# Side-chain replacements in a minibinder against a clostridial transposase-like protein

The target is a transposase IS200-like domain-containing protein from Clostridia.

Target sequence: MSTPKVPWFPGASCHITARGNHRNDIFKDGEDFQYYLTLIEEALKYFEYDEYEIICYCLMDNHVHILVKTKDKAPGQFIGRVNAMYAKYFNKKYNYIGHLFQDRYHPEFIKSDEQMLEASRYIHLNPIRANMVERPEEYQWSSYGMYIGKKKEKLITTKEVLSYFQKINKRELYKNFVESAIRNKASL

Starting binder sequence: ELTVESFLRSPFNREVIRRDPRLADYRAIAIRYDPATDKYLFILFNPRIKDSRLVTFPADLRQ

Computed backbone of the complex, before any changes:
Amino acid sequence: MSTPKVPWFPGASCHITARGNHRNDIFKDGEDFQYYLTLIEEALKYFEYDEYEIICYCLMDNHVHILVKTKDKAPGQFIGRVNAMYAKYFNKKYNYIGHLFQDRYHPEFIKSDEQMLEASRYIHLNPIRANMVERPEEYQWSSYGMYIGKKKEKLITTKEVLSYFQKINKRELYKNFVESAIRNKASL
Amino acid sequence: ELTVESFLRSPFNREVIRRDPRLADYRAIAIRYDPATDKYLFILFNPRIKDSRLVTFPADLRQ
Repeated sequence: MSTPKVPWFPGASCHITARGNHRNDIFKDGEDFQYYLTLIEEALKYFEYDEYEIICYCLMDNHVHILVKTKDKAPGQFIGRVNAMYAKYFNKKYNYIGHLFQDRYHPEFIKSDEQMLEASRYIHLNPIRANMVERPEEYQWSSYGMYIGKKKEKLITTKEVLSYFQKINKRELYKNFVESAIRNKASL
Repeated sequence: ELTVESFLRSPFNREVIRRDPRLADYRAIAIRYDPATDKYLFILFNPRIKDSRLVTFPADLRQ
């Protein structure tokens, strides 16, 4: 038996996964990754920086993970806009015919503080789980470096996740929380 | 201000730690009440082995 899904409600946070059709790569070079991030910023601006906050993200070669906090508009309006504009760019650049993304994005709504913390860790460890890097801060196309103070905060808001940690050393404590799960890489 | 010491003054909160003696070397690095689930969440971290654990406990402790 399946567990009923919680429908979206105003103010909900959502872990969005969007994947390329047939698990094909949706990013082929650094320009592609950067353009997707540019489209995220343009979408935030289109909604007047009032409807969506990006909590964290990771752009993988064949899918994306975005943790977004919503206000009065459902997450599909945000991700649908970004992915439609990116698909147009991709189709033109690579002469691709067809739908770049699977028809449906996969939302997972955050129901607790535990889910928020675990979702942020899961997203930031995705490149480790995919064996793309040895340390999570080595992956250029995630928000992790901004959480641990290695990069200037851009596109995202770290405040909600970091507020769970004691104020002194919050970034170091978050790093400890995330990277403690790497020890169990074989069991991930 | 919520601290590890203030959290552990509660008999309920002490029971969270007592359930797993392996937690003796762990320190709380995050503590939060979650009103959506009516539970306390804390993150425990062992700096020696660099291991963390999320532990939740109901806010209503029946004794």

All structures and binding outcomes here are computed predictions, and none has been measured.

## A30F/K50D

If I order A30F/K50D, should I expect better or worse binding than from the starting design?

Worse; predicted binding drops. At the start, the binder's Ala30, on the first strand, rests against target Phe165, and its Lys50, on the third, lies along target Arg183. The variant cannot be placed on the target reliably, so its contacts are unknown. Phenylalanine may crowd Phe165, but either replacement could be responsible. The starting design remains the baseline, the best so far and the one on which replacements are made.

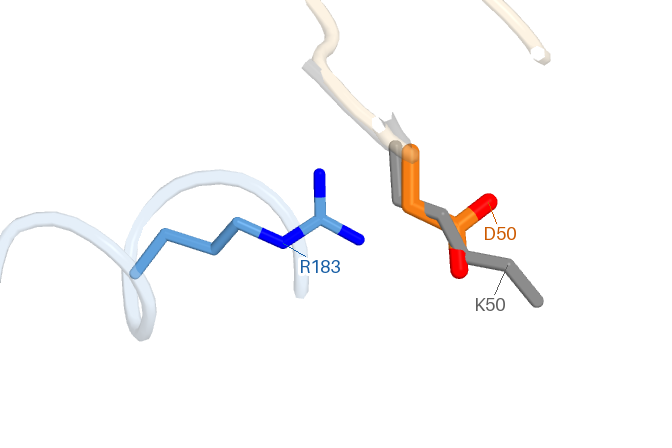
K50D near target Arg183, with the variant laid onto the earlier design's pose, the old side chain gray, the new one orange and target residues blue. Here and below, any dashes link polar atoms that lie close in one sampled model; a bond that most other predictions lack is treated as absent in the text.

## A30Y/F45D

Is A30Y/F45D tolerated without loss of affinity?

No, modelled affinity is lost. Tyrosine brings a large ring to the position beside target Phe165, while aspartate replaces the second-strand ring that leans on target Asn176. No dependable complex emerges. Crowding and lost packing are both plausible causes, and neither replacement is kept.

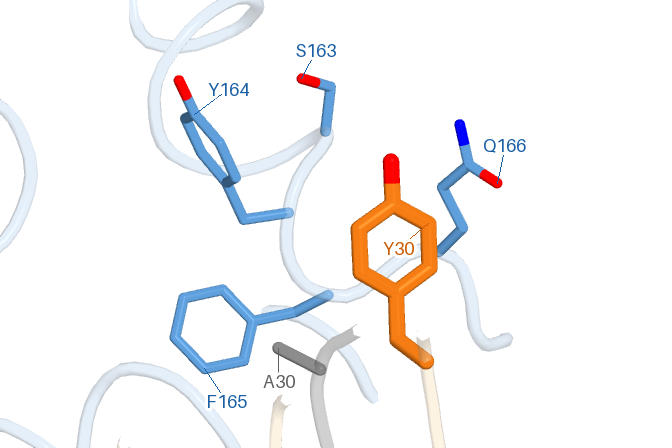
A30Y beside target Ser163, Tyr164, Phe165 and Gln166.

## R32G

Is there any binding benefit from R32G?

None; it is a predicted liability. The binder's Arg32, on the first strand, hydrogen-bonds to the backbone of target Ser163 and lies against Tyr164. Glycine has no side chain for either job and may also loosen the strand, though the variant's position is too uncertain to confirm this. Arg32 stays.

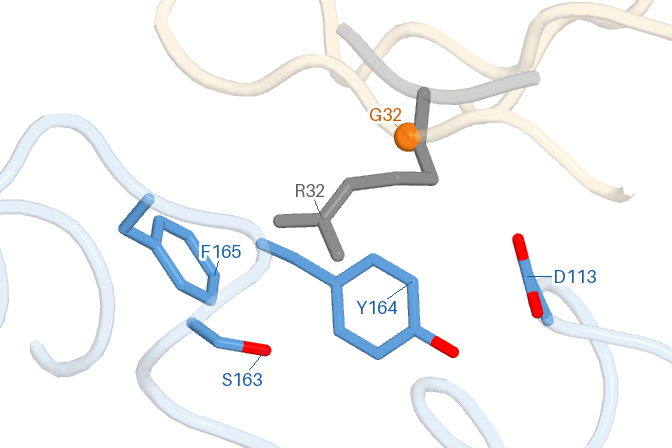
R32G with target Asp113, Ser163, Tyr164 and Phe165.

## I43R/K50L

Could you say whether the binder attaches better after I43R/K50L?

No, it is expected to attach less well. The binder's Ile43, on the second strand, sits among target Leu117, Phe165 and Phe177, a hydrophobic patch where a charged arginine would probably be costly to bury. Leucine also replaces the lysine that meets target Arg183. With no reliable bound structure and two changes at once, the blame cannot be divided. The baseline stands.

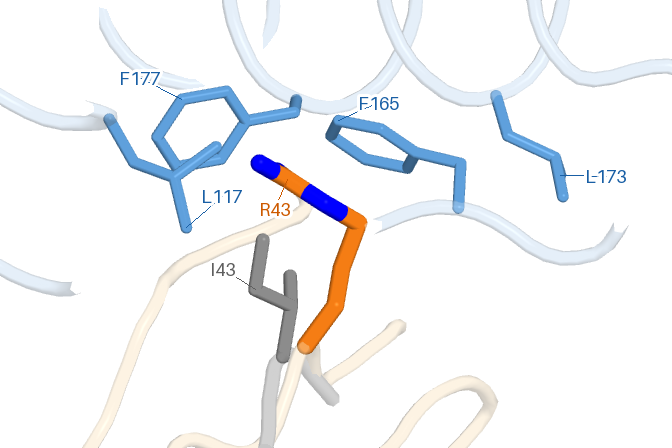
I43R, laid onto the earlier design's pose, among target Leu117, Phe165, Leu173 and Phe177.

## I29A

Would I29A be preferred over the baseline for engaging the target?

No, the baseline is predicted to bind better and is retained. On the binder's first strand, Ile29 contacts target Phe165 and Leu173, and its backbone hydrogen-bonds to that of Gln166. The variant finds no convincing placement. Alanine could in principle keep the backbone bond, so the likelier loss is hydrophobic contact.

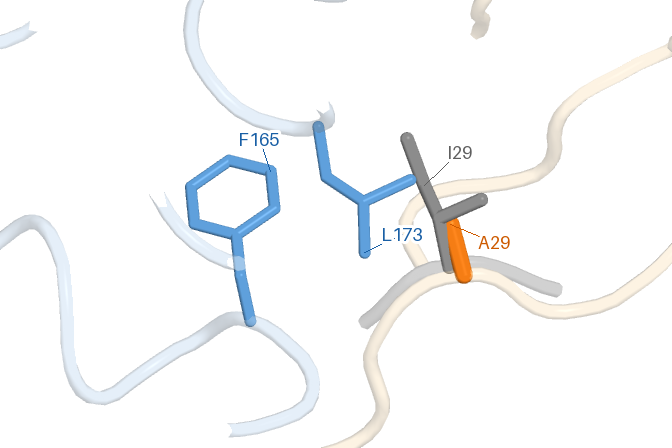
I29A next to target Phe165 and Leu173.

## A30R/D34A

Is A30R/D34A an improvement over the baseline?

No, it is a step backward in computed binding. Alanine removes the negative charge of the binder's Asp34 from beside target Asp113, which ought to ease repulsion, but arginine puts a long, charged chain where a methyl group met target Phe165. That cost may outweigh any relief, although the binding arrangement is unresolved. Both replacements are dropped.

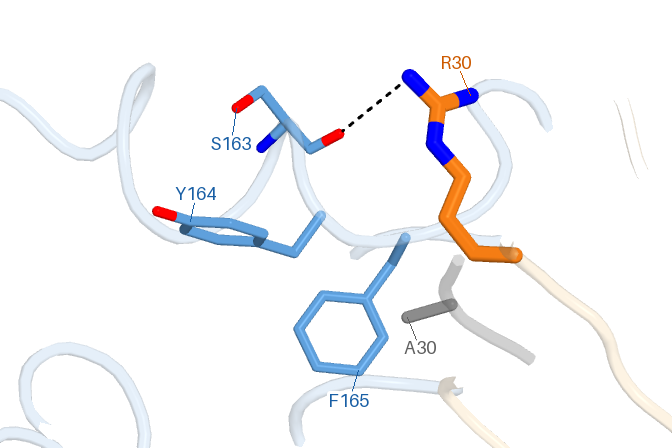
A30R alongside target Ser163, Tyr164 and Phe165.

## K50F

I'm deciding whether to order K50F. Does it bind better or worse than the baseline?

Far better; predicted binding improves greatly. Where the binder's Lys50 lay against target Arg183, Phe50 settles onto Asn176, Glu179 and Ser180 along a target helix. The gain probably comes from a broad ring covering that surface, perhaps helped by removing a positive charge from beside the arginine. Even polar residues can offer a good packing surface. K50F enters the baseline.

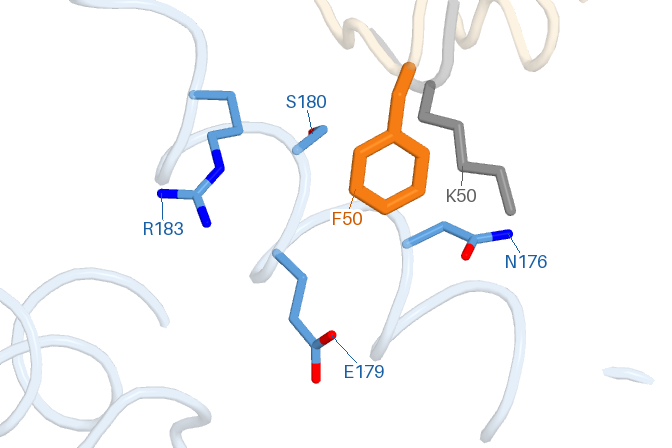
K50F with target Asn176, Glu179, Ser180 and Arg183.

## L54Y

Can the binder take L54Y without losing affinity?

No, predicted affinity falls sharply. In the baseline, third-strand Leu54 touches target Glu114 and Phe177. Tyrosine keeps both, reaches Leu117 and hydrogen-bonds to the side chain and backbone of Glu118, while the binder's Phe50 picks up target Arg183. These added contacts do not explain the loss; the ring may simply be too bulky to fit without strain. Leu54 is kept.

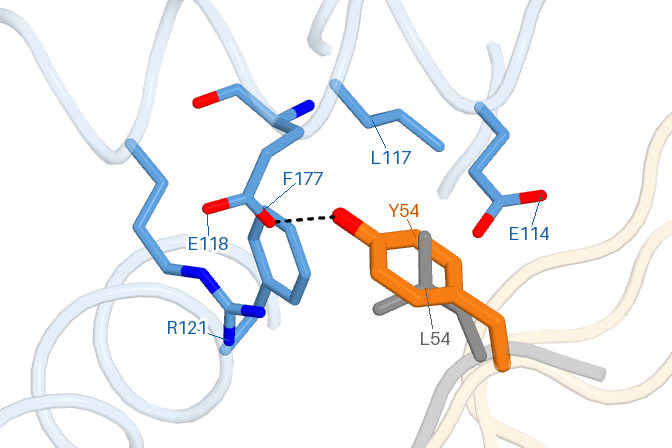
L54Y among target Glu114, Leu117, Glu118, Arg121 and Phe177.

## A30G

Does A30G bring any binding benefit?

Yes, a predicted benefit. The binder's Ala30 presses on target Tyr164 and Phe165, whereas glycine only grazes them and Gln166. Elsewhere, binder Ile43 gains contact with target Tyr164 and binder Leu54 with target Glu118, though binder Asp51 loses a hydrogen bond to target Asn184. Removing the methyl group may let the sheet seat more closely. A30G is carried forward with K50F.

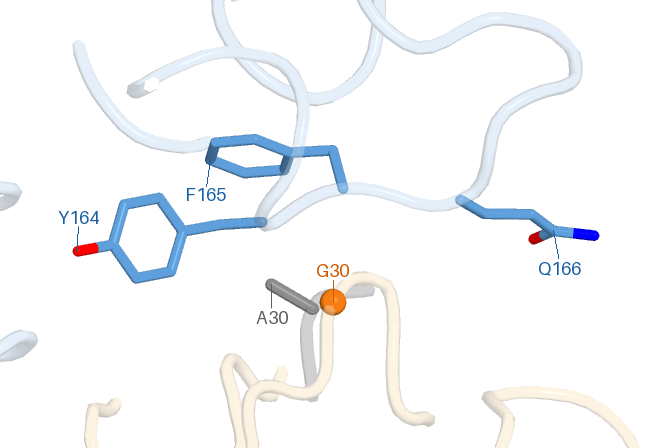
A30G facing target Tyr164, Phe165 and Gln166.

## G30I

After G30I, does the binder attach better than before?

No, it is predicted to attach far less well. A branched side chain now occupies the spot where Gly30 skimmed target Tyr164, Phe165 and Gln166, and no trustworthy complex results. This suggests there is very little room, consistent with glycine beating alanine and with the losses of the paired designs carrying phenylalanine, tyrosine or arginine here. Gly30 remains.

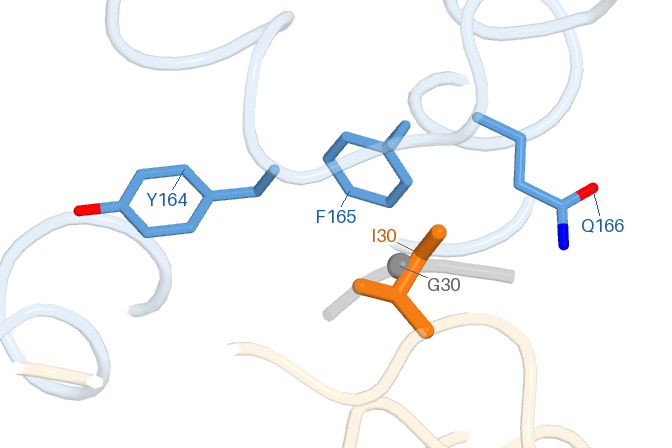
G30I facing target Tyr164, Phe165 and Gln166.

## E5D/D34N

Would E5D/D34N be a better choice than the baseline for engaging the target?

Yes, it is modelled to bind better. Position 5, in the binder's first helix, only brushes target Gln166 as either glutamate or aspartate. On the first strand, neutral Asn34 makes little contact with target Asp113 but ends the pairing of like charges there. Binder Thr56 also gains a hydrogen bond to target Glu114. Reduced repulsion is a plausible explanation, but neither replacement is tested alone. Both join the baseline.

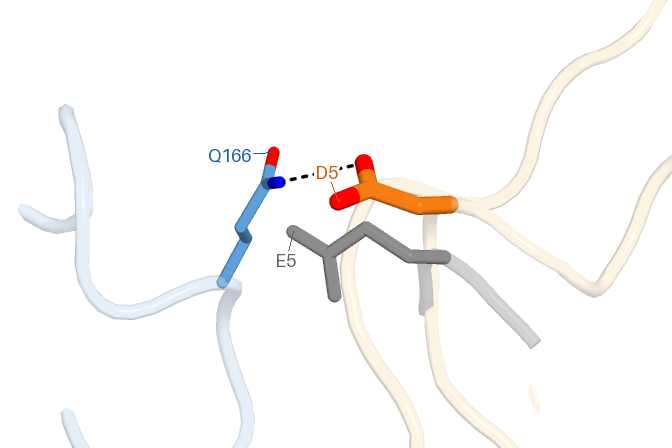
E5D near target Gln166.

## I29F

Does I29F improve on the baseline for binding?

No, the prediction is a step backward. Phenylalanine keeps the backbone hydrogen bond with target Gln166 and the contact with Leu173, but trades Phe165 for Asn176. The bond from binder Thr56 to target Glu114 also disappears. Since alanine loses too, isoleucine seems to have the size and shape to meet Phe165 and Leu173 together, and it stays.

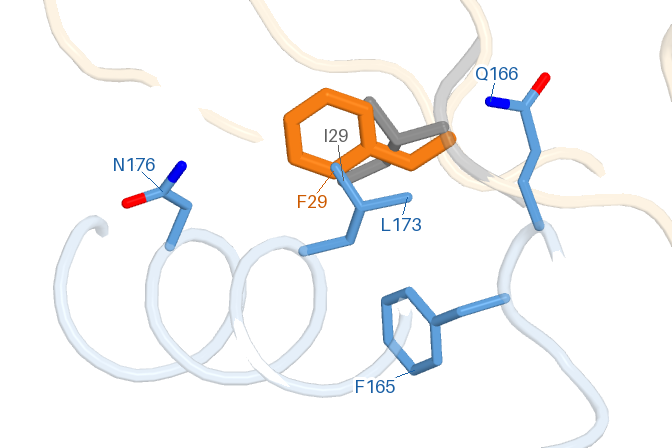
I29F with target Phe165, Gln166, Leu173 and Asn176.

## S52V

Suppose I order S52V. Will it bind better or worse than the baseline?

Much worse; computed binding drops steeply. The binder's Ser52, on the third strand, hydrogen-bonds to target Arg121 and Ser180 and touches Phe177. Valine lies against Phe177 and Ser180 but has no hydroxyl for those bonds, and binder Thr56 loses its bond to target Glu114. Nonpolar contact apparently cannot substitute for satisfying these polar partners. The baseline keeps serine.

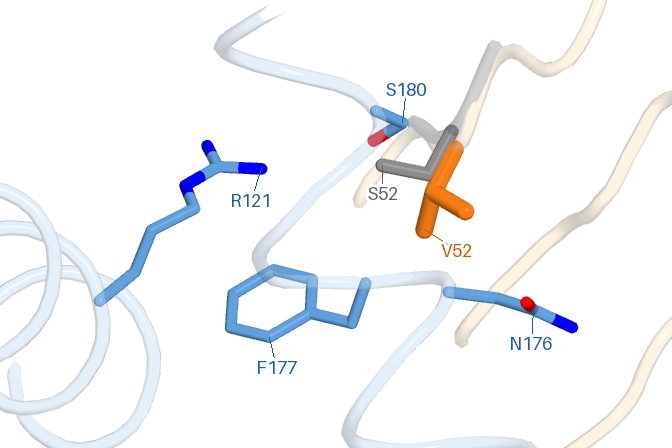
S52V among target Arg121, Asn176, Phe177 and Ser180.

## F50N

Is F50N tolerated with affinity intact?

No, a large loss of affinity is predicted. The binder's Phe50 spans target Asn176, Glu179 and Ser180, while asparagine reaches only Ser180. A new hydrogen bond from the backbone of binder Ala28 to target Gln166 does not compensate. Asparagine is also uncharged, which suggests that the ring's coverage matters beyond the removal of lysine's charge. Phe50 is retained.

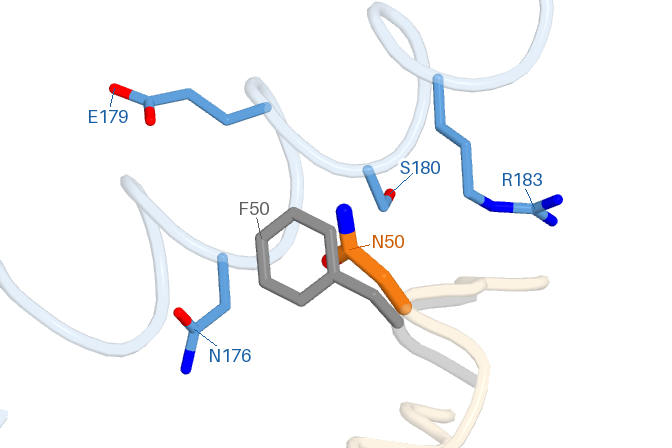
F50N with target Asn176, Glu179, Ser180 and Arg183.

## D51S/L54F

Any binding benefit from D51S/L54F?

None; the pair is a serious predicted liability. Binder position 51 hardly meets target Ser180 before or after, and Phe54 contacts the same target residues as leucine: Glu114, Leu117, Glu118 and Phe177. Binder Arg32 gains target Asp113, but binder Leu41 and Ile43 lose target Tyr164, and binder Ser52 loses its contact with target Phe177. A ring at 54 may shift the sheet, which would fit the L54Y result, though D51S could contribute. Neither is kept.

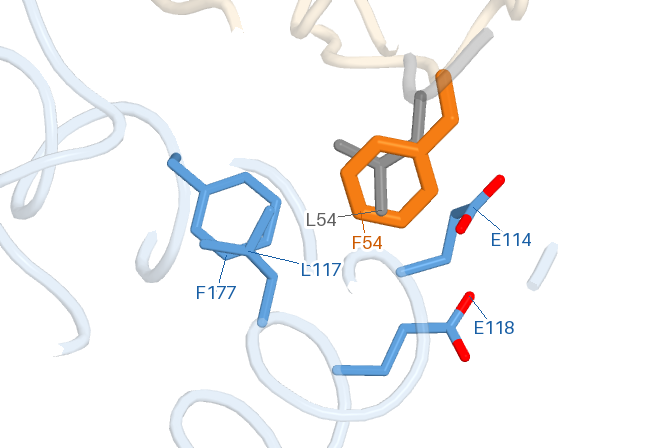
L54F against target Glu114, Leu117, Glu118 and Phe177.

## R32H

Could you tell me whether R32H makes the binder attach better?

No, it attaches less well in the prediction. Histidine preserves the contact with target Tyr164 and adds Asp113, to which binder Asn34 now hydrogen-bonds, but arginine's bond to target Ser163 is gone. Together with R32G, this suggests that the position benefits from a long hydrogen-bond donor. The baseline is unchanged.

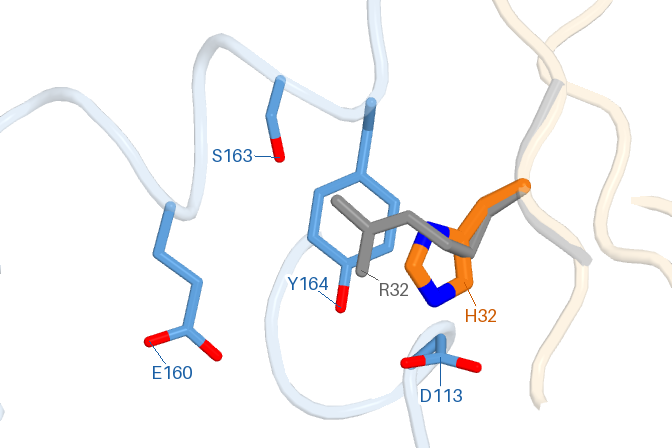
R32H with target Asp113, Glu160, Ser163 and Tyr164.

## E5D/A30G/D34N/K50F together

The best design overall carries E5D/A30G/D34N/K50F. It is predicted to bind far better than the start, with a confidently modelled interface.

Final binder sequence: ELTVDSFLRSPFNREVIRRDPRLADYRAIGIRYNPATDKYLFILFNPRIFDSRLVTFPADLRQ

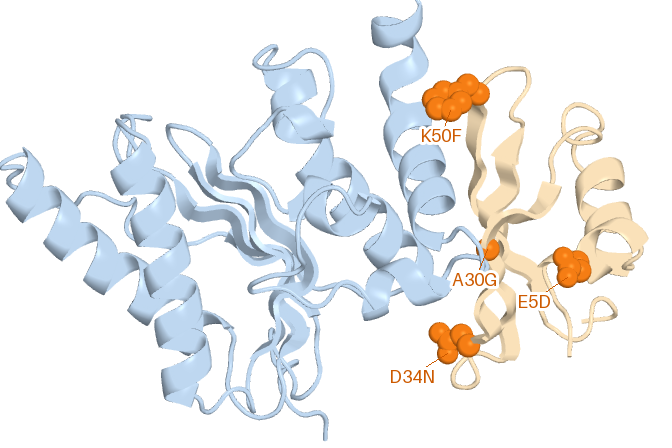
The whole final complex, with the target pale blue, the binder pale orange and the side chains that differ from the start as orange spheres.

## What does this target want from a binder?

The predictions favor a sheet lying close against the target's helices and the loop holding Phe165 and Gln166. The backbones of binder Ile29 and Ile31 pair with those of target Gln166 and Tyr164. Aliphatic side chains at binder positions 29, 41, 43 and 54 cover the patch around target Leu117, Tyr164, Phe165, Leu173 and Phe177, and glycine at 30 appears to leave room for a close approach.

Around that core, they favor phenylalanine at binder position 50, spread over target Asn176, Glu179 and Ser180, with binder Phe45 also meeting Asn176. Serine at 52 supplies a hydroxyl for target Arg121 and Ser180, and arginine at 32 reaches target Ser163. Neutral asparagine at 34, beside target Asp113, is favored too, although only tested together with E5D.

They disfavor bulk at 30, aromatic rings at 54, shrinking or enlarging Ile29, and giving up the Phe50 ring or the hydrogen bonds of Arg32 and Ser52. Charges at 43 and 45 look unfavorable as well, on the weaker evidence of paired replacements. Predicted binding seems to depend more on how well each side chain fits its site than on how many neighbors it touches.